Target, a DUF982 domain-containing protein from the Rhizobium/Agrobacterium group: MSGWGKAVIVETSKIGQRLVIMNPERAAEFMLQEWPSSIRGKAFARAQGVLLGALEGKTKPTAARKAFLDALNESGIYVFDE

Starting binder, a 121-residue nanobody (VHH): QVQLQESGGGLVQAGGSLRLSCAASRSITGIIELNWYRQPPGMQRELVATIDLLDRTKYADSVKGRFTISRDRARNTVYLQMNSLKPEDTGVYYCNAISVDYERGEYYDYWGQGTQVTVSS

Folding the sequences together gives this model.
């Protein structure tokens, strides 16, 4: 299971709750089941595709991390500094 | 133009089993969700089963424990195994795929033409 080395730490829909995301599978799970925003635009769609590619071994985990960060930004989901 | 094609429908006695298959006329990249819908006679089309990009499944309450959705990623094919069939399972079954074009950030929606399933008492 390939991780992307540097965590993505996000705020969930529960006040004060932080979630540490270390790999494409967990990111895809967050997007599918736990996404705390009604905003799902073009960056969200792109991230699903790049994450799928990473899960299939066709794209690098770092590219998936970047696409995931873009989706978080598009949706206004706060990302904490490490 | 990509088309989905269902197969495996037909007439079956109550209590019997059928396995539906769905394949694309061309390879579809970026599939994030595969669905089976059905439309009973004189009723609205309803979602029956879903399999997502993590291979997680969801089912309509009316089919839980009797139907199983699965996929073969290598053959790009989705299946619906239907066991313990009831007359109320009668209808036209549709395959649906949702894909994403990640350069454009847009979703595409593909439908089959449907396959008839008839469950006699």
């Amino acid at each position: 299971m390939s991780g992307w080395g540097k965590a993505v730490i996000v705020e969930t829909s529960k006040i004060g709750q932080r979630l540490v995301i270390m790999n494409p599978e967990r990111a895809a799970e967050f997007m599918l089941q736990e996404w705390p925003s009604s905003i799902r635009g073009k960056a969200f769609a792109r991230a699903q595709g790049v994450l799928l590619g990473a899960l299939e071994g066709k794209t690098k985990p770092t590219a998936a991390r970047k696409a995931f960060l873009d989706a978080l930004n598009e949706s206004g989901i706060y990302v904490f500094d490490e | 133009q990509v088309q989905l094609q269902e197969s495996g429908g037909g007439l079956v006695q109550a209590g019997g089993s059928l396995r539906l298959s769905c394949a694309a006329s061309r390879s579809i990249t970026g599939i994030i969700e595969l669905n089976w819908y059905r439309q009973p006679p004189g009723m609205q089309r309803e979602l029956v089963a879903t399999i997502d990009l993590l291979d997680r499944t969801k089912y309509a309450d009316s089919v839980k424990g009797r139907f199983t959705i699965s996929r073969d990623r290598a053959r790009n094919t989705v299946y619906l195994q239907m066991n313990s069939l009831k007359p109320e399972d009668t209808g036209v079954y549709y395959c649906n795929a949702i894909s994403v074009d990640y350069e454009r950030g847009e979703y595409y929606d593909y439908w089959g033409q449907g396959t008839q399933v008839t469950v006699s008492s």

The site was a helical surface of the target, with hydrophobic residues such as Leu32 and Leu52 lying among polar ones such as Glu29, Gln33, Arg46 and Gln48. Residues are numbered sequentially along each chain, without an antibody numbering scheme. All structures and outcomes here were computed, and none was checked by experiment.

In the starting model, the binder's CDR2 set Leu53 against target Leu32 and Leu54 against target Ala28, Glu29 and Leu32, while its Arg56 engaged target Glu29 and Gln33. Ile32 of CDR1 rested on target Gln48, and framework Arg73 formed a salt bridge with target Glu56. In CDR3, Val100, Tyr102 and Tyr107 covered the target from Ala45 to Val50. Each variant was built on the baseline, the best design up to that point, and compared with it. All substitutions were in the binder.

Tyr102→Asn + Gly105→Phe, both in CDR3, lowered predicted affinity. Tyr102 had lain across target Arg46, Gly49 and Val50, with a backbone hydrogen bond to Arg46, and Gly105 had only grazed target Lys42, Ala45 and Arg46. The variant could not be placed reliably on the target. Asparagine offers less nonpolar surface and phenylalanine needs far more room than glycine, so either could have been responsible.

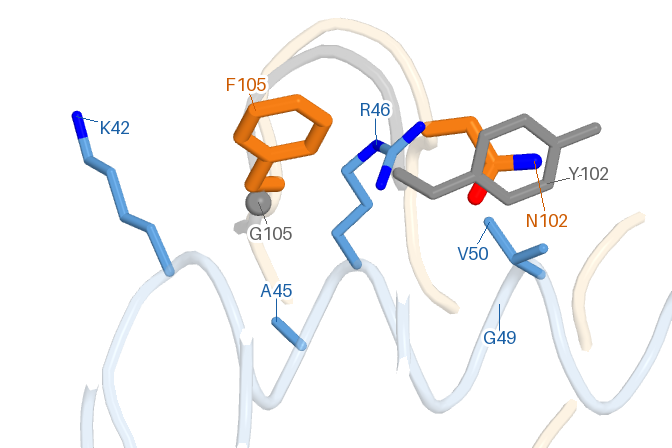
Tyr102→Asn + Gly105→Phe near target Lys42, Ala45, Arg46, Gly49 and Val50, with old side chains in gray, new ones in orange and target residues in blue. Throughout, dashed lines are the polar contacts of just the one model drawn; a bond that most other predictions lack is treated as absent in the text.

Tyr102→Val + Tyr107→Asn left the prediction about level. Val102 kept the backbone hydrogen bond and the contacts with target Arg46 and Gly49, but no longer reached Val50. Tyr107, also in CDR3, had leaned on target Ala45 and Gln48 and hydrogen-bonded to Gln48, whereas Asn107 merely brushed Ala45. Both substitutions may have been harmless, or one may have offset the other.

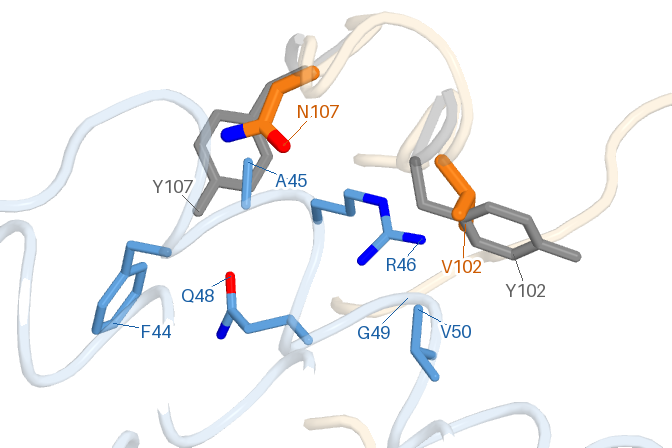
Tyr102→Val + Tyr107→Asn beside target Phe44, Ala45, Arg46, Gln48, Gly49 and Val50.

Tyr107→Gly came out far behind in the prediction, with no dependable binding mode. Glycine removed the side chain that had met target Ala45 and Gln48, and it may also have loosened the loop. Since asparagine had been tolerated here alongside Val102, the lost contacts were probably only part of the explanation.

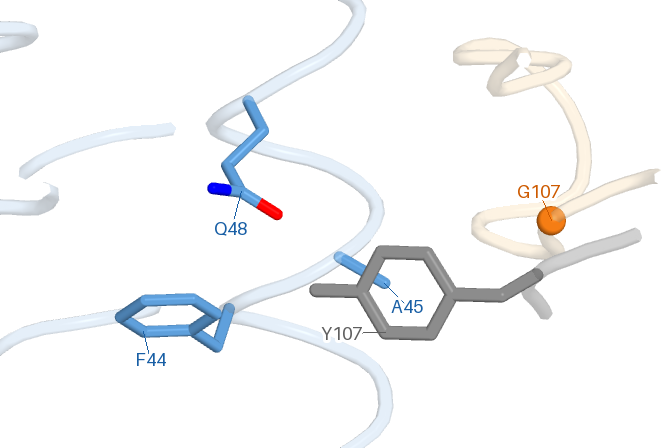
Tyr107→Gly next to target Phe44, Ala45 and Gln48.

With Asp52→Glu in CDR2, predicted affinity was lower. Asp52 had made only glancing contact with target Leu32, and the variant's position on the target was uncertain. The substitution kept the charge but lengthened the side chain, which may have pushed a carboxylate toward the hydrophobic leucine or disturbed the loop.

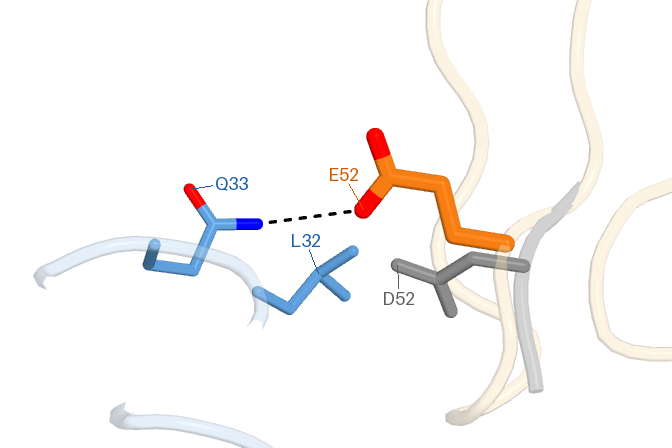
Asp52→Glu near target Leu32 and Gln33.

Ile31→Leu + Leu54→Ser gave much lower predicted affinity. Ile31 in CDR1 had just reached target Leu52, while Leu54 had nestled against target Ala28, Glu29 and Leu32. No trustworthy complex emerged. A small, polar serine would leave that largely nonpolar patch uncovered, making it the likelier cause, although the two substitutions were not separated.

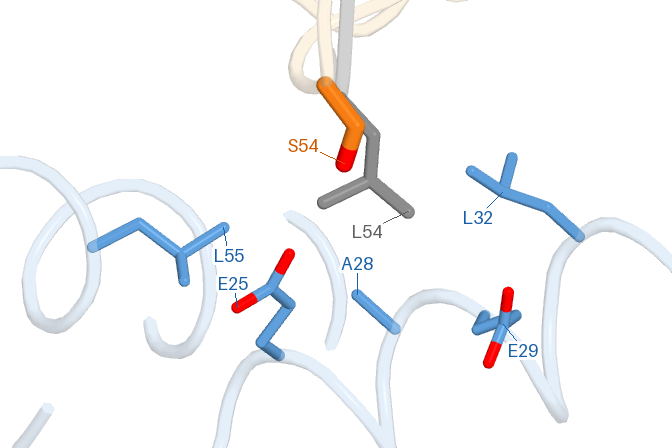
Leu54→Ser, with the variant laid onto the earlier design's pose, among target Glu25, Ala28, Glu29, Leu32 and Leu55.

Ile31→Asn + Gly105→Trp fell far behind in the prediction and had no well-defined placement. Both original residues had sat at the margin of the interface, Ile31 by target Leu52 and Gly105 by target Lys42, Ala45 and Arg46. Asparagine is a poor partner for leucine, and tryptophan may have crowded the helix or cost CDR3 a backbone shape that glycine allowed.

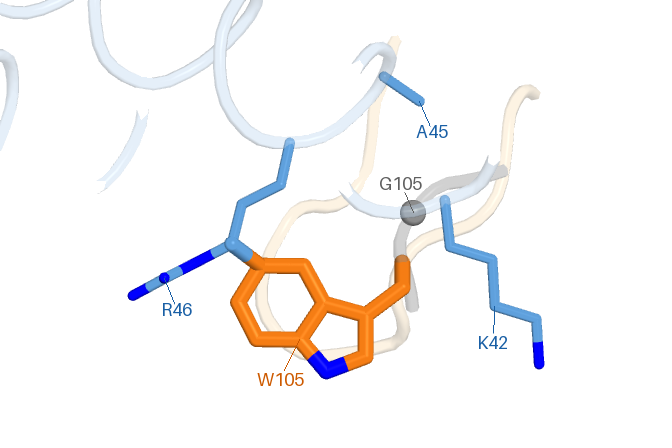
Gly105→Trp close to target Lys42, Ala45 and Arg46.

For Gly30→Ser + Ile32→Leu, both in CDR1, predicted affinity dropped sharply. Gly30 had skimmed target Leu52 and Ile32 had pressed against target Gln48, but the variant's contacts could not be read with confidence. Serine restricts the backbone more than glycine does, and leucine branches farther out than isoleucine, so either might have upset the fit of the loop.

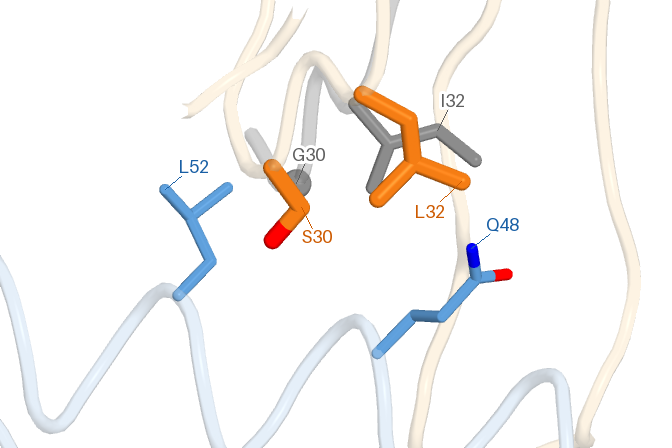
Gly30→Ser + Ile32→Leu facing target Gln48 and Leu52.

Arg104→Ser in CDR3 made no clear difference to predicted affinity. Arg104 had been in marginal contact with target Lys42, and Ser104 was similarly loose against Lys42 and Arg46. Nearby, binder Glu103 gained a backbone hydrogen bond to target Arg46 and binder Glu106 a salt bridge with target Lys42. These additions brought no evident benefit, perhaps because exposed polar pairs compete with water.

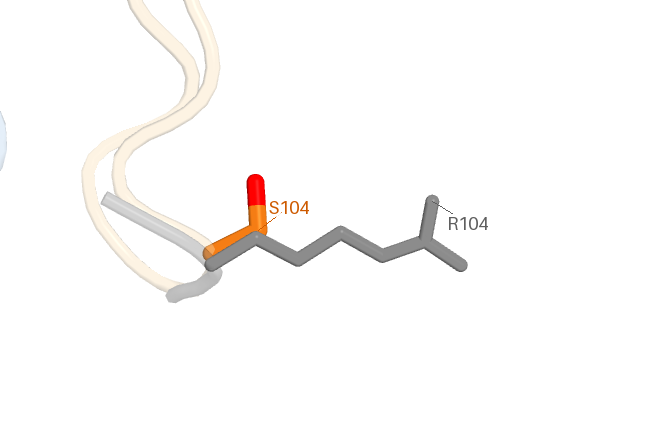
Arg104→Ser, with no target residue close enough to be drawn.

Arg56→Ser + Gly105→Tyr ended up far behind in the prediction, without a credible docked arrangement. Binder Arg56 had rested on target Glu29, formed a salt bridge with it and hydrogen-bonded to target Gln33, and serine was probably too short to do the same. Tyrosine again put a ring where glycine had skirted the target helix. Every aromatic at position 105 had accompanied a predicted loss, but always with a second substitution.

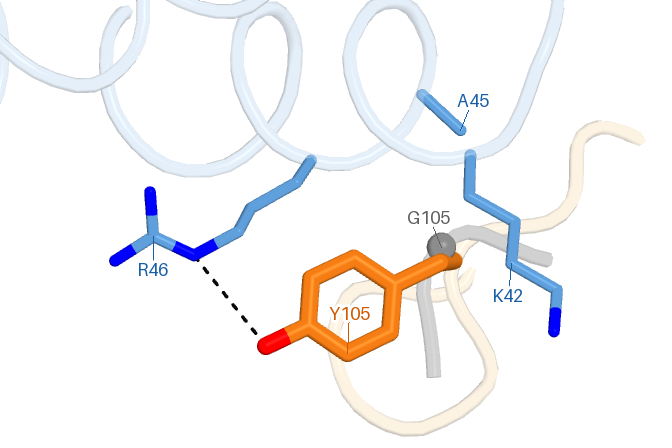
Gly105→Tyr alongside target Lys42, Ala45 and Arg46.

Leu53→Met + Ile98→Val raised predicted affinity and became the baseline. In CDR2, Leu53 had contacted target Leu32, whereas Met53 reached target Leu51 and Leu52. Methionine's longer, flexible side chain plausibly fitted this cluster of leucines better. Neither isoleucine nor valine at CDR3 position 98 had a lasting target contact, though an indirect effect on the loop could not be excluded.

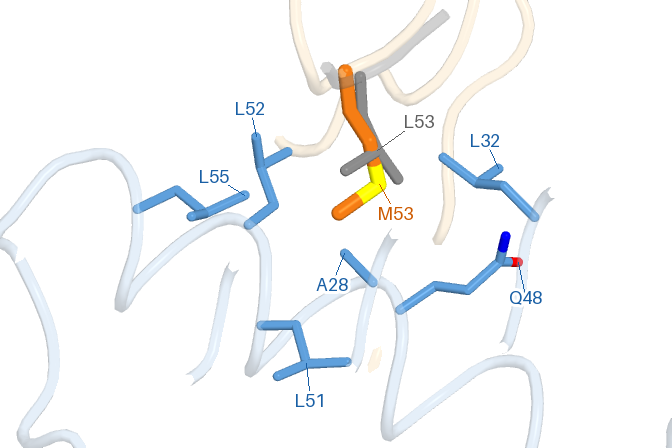
Leu53→Met among target Ala28, Leu32, Gln48, Leu51, Leu52 and Leu55.

Ile31→Leu + Tyr107→Ser came out far behind the new baseline in the prediction, and its placement was unresolved. Ile31 still had only a light contact with target Leu52. Serine was unlikely to match the reach of Tyr107 toward target Ala45 and Gln48, in line with the glycine result. However, Leu31 had also appeared in an earlier large predicted loss and may have contributed.

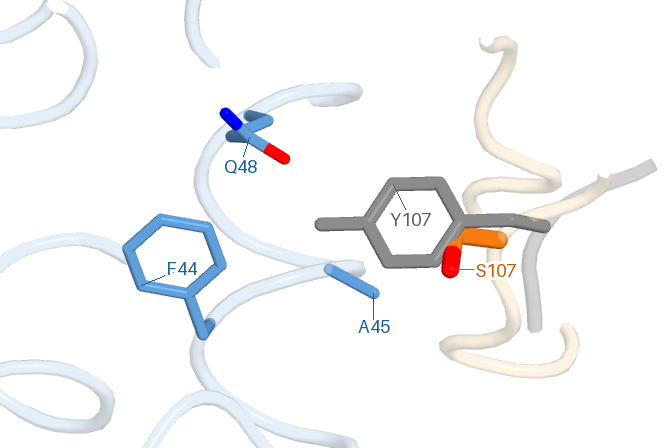
Tyr107→Ser by target Phe44, Ala45 and Gln48.

Predicted affinity was much lower with Tyr107→Phe, which yielded no reliable complex. The ring that had met target Ala45 and Gln48 remained and only the hydroxyl was removed, suggesting that the hydrogen bond to Gln48 mattered on this baseline. The tolerated Asn107 variant had also lacked that bond, however, so it was not an absolute requirement.

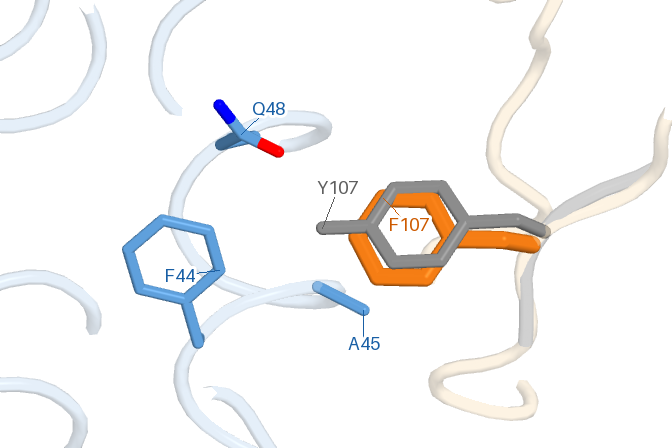
Tyr107→Phe near target Phe44, Ala45 and Gln48.

Tyr102→Val, this time alone, came out ahead in the prediction and was carried forward. Tyr102 had spanned target Arg46, Gly49 and Val50, while Val102 settled on Gly49, and binder Val100 now contacted Gly49 too. A glycine leaves a shallow hollow in a helix surface, and the compact valine may have let CDR3 sit closer to it. The result also suggested that Val102 had masked a cost of Asn107 earlier, although the baselines differed.

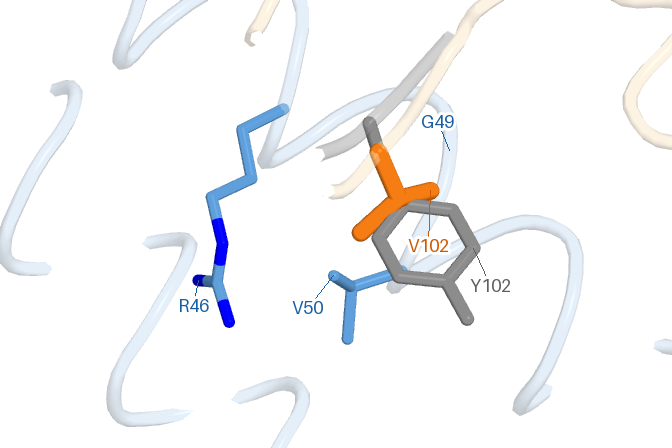
Tyr102→Val opposite target Arg46, Gly49 and Val50.

Arg56→Tyr + Tyr108→Leu had higher predicted affinity and took over as the baseline. Binder Tyr56 lay against target Glu29 and Gln33, as the arginine had, but a hydrogen bond to Glu29 replaced the salt bridge and the hydrogen bond to Gln33. A broad ring with a polar tip may suit these side chains, which have nonpolar stems and polar ends. CDR3 position 108 had no persistent target contact before or after, and the gain could not be assigned to either substitution alone.

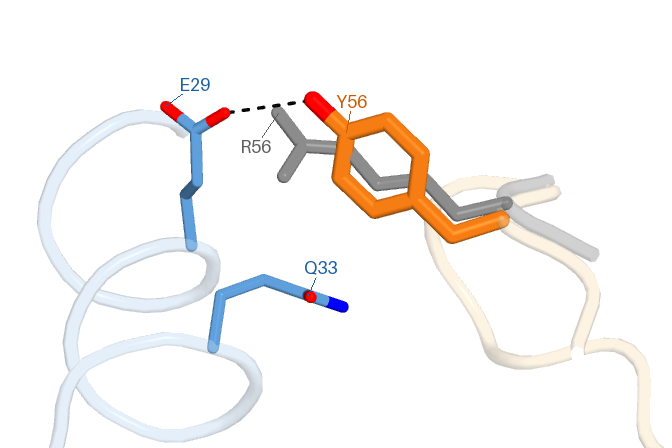
Arg56→Tyr against target Glu29 and Gln33.

Arg104→Ala was essentially neutral in the prediction and was not adopted. Alanine, like arginine, only grazed target Lys42. Together with the serine result, this suggested that the side chain here contributed little.

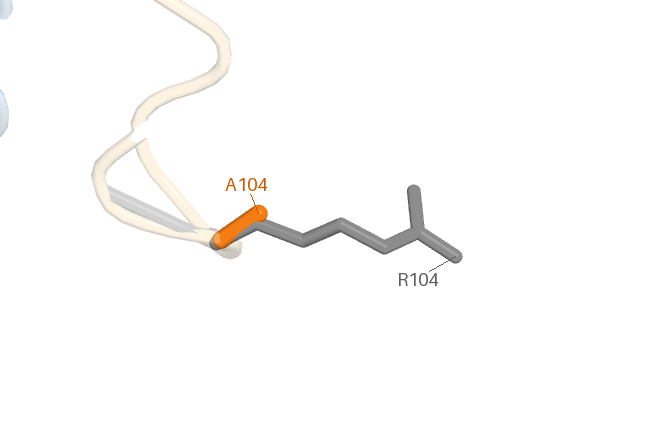
Arg104→Ala, with no target residue near enough to appear.

Ile31→Val left predicted affinity about unchanged, so the baseline stayed. Valine kept the same faint contact with target Leu52. It shares isoleucine's nonpolar, β-branched character, which may explain why it was tolerated.

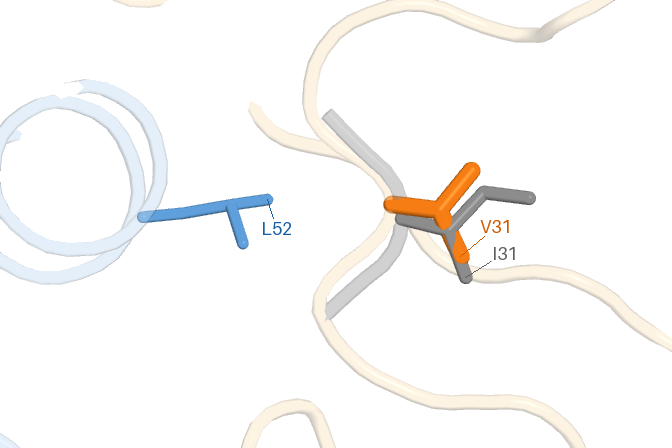
Ile31→Val beside target Leu52.

The best design overall carried Leu53→Met + Arg56→Tyr + Ile98→Val + Tyr102→Val + Tyr108→Leu. It came out far ahead of the starting nanobody in the prediction, with a confidently modelled interface in which Met53 lay against target Leu32 and Leu52, Asp52 against target Leu32, and Val102 against target Arg46 and Gly49.

Final sequence: QVQLQESGGGLVQAGGSLRLSCAASRSITGIIELNWYRQPPGMQRELVATIDMLDYTKYADSVKGRFTISRDRARNTVYLQMNSLKPEDTGVYYCNAVSVDVERGEYLDYWGQGTQVTVSS

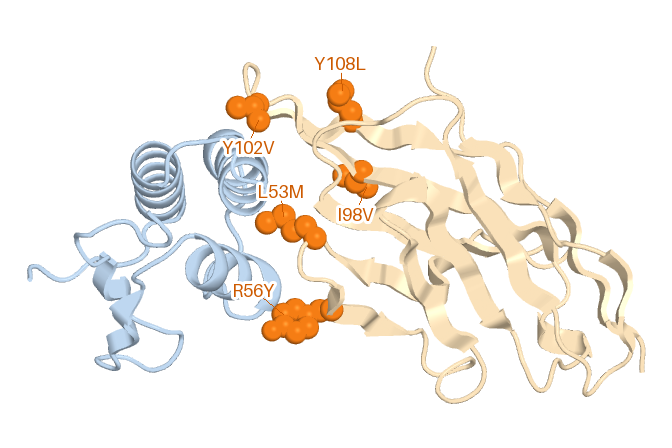
The whole final complex, with the target in pale blue, the binder in pale orange and side chains that differ from the start as orange spheres.

Against this target, the predictions favored nonpolar CDR2 side chains, Met53 and Leu54, over the patch formed by target Ala28, Leu32 and Leu52, with the short Asp52 beside them. At binder position 56 they favored a large side chain able to cover target Glu29 and Gln33 and form a hydrogen bond, with no need for a positive charge. Over target Ala45, Arg46 and Gly49 they favored compact valines at binder positions 100 and 102. Target Gln48 was best served by keeping binder Ile32 and the hydrogen-bonding Tyr107, while position 104 was permissive and position 31 accepted isoleucine or valine.

The clearest substitutions to avoid, each unfavorable by itself in the predictions, were glycine or phenylalanine at binder position 107 and glutamate at 52. Aromatics at 105, serine at 30, 54, 56 or 107, leucine at 31 or 32, and asparagine at 31 or 102 were also suspect, though each was tried only in combination.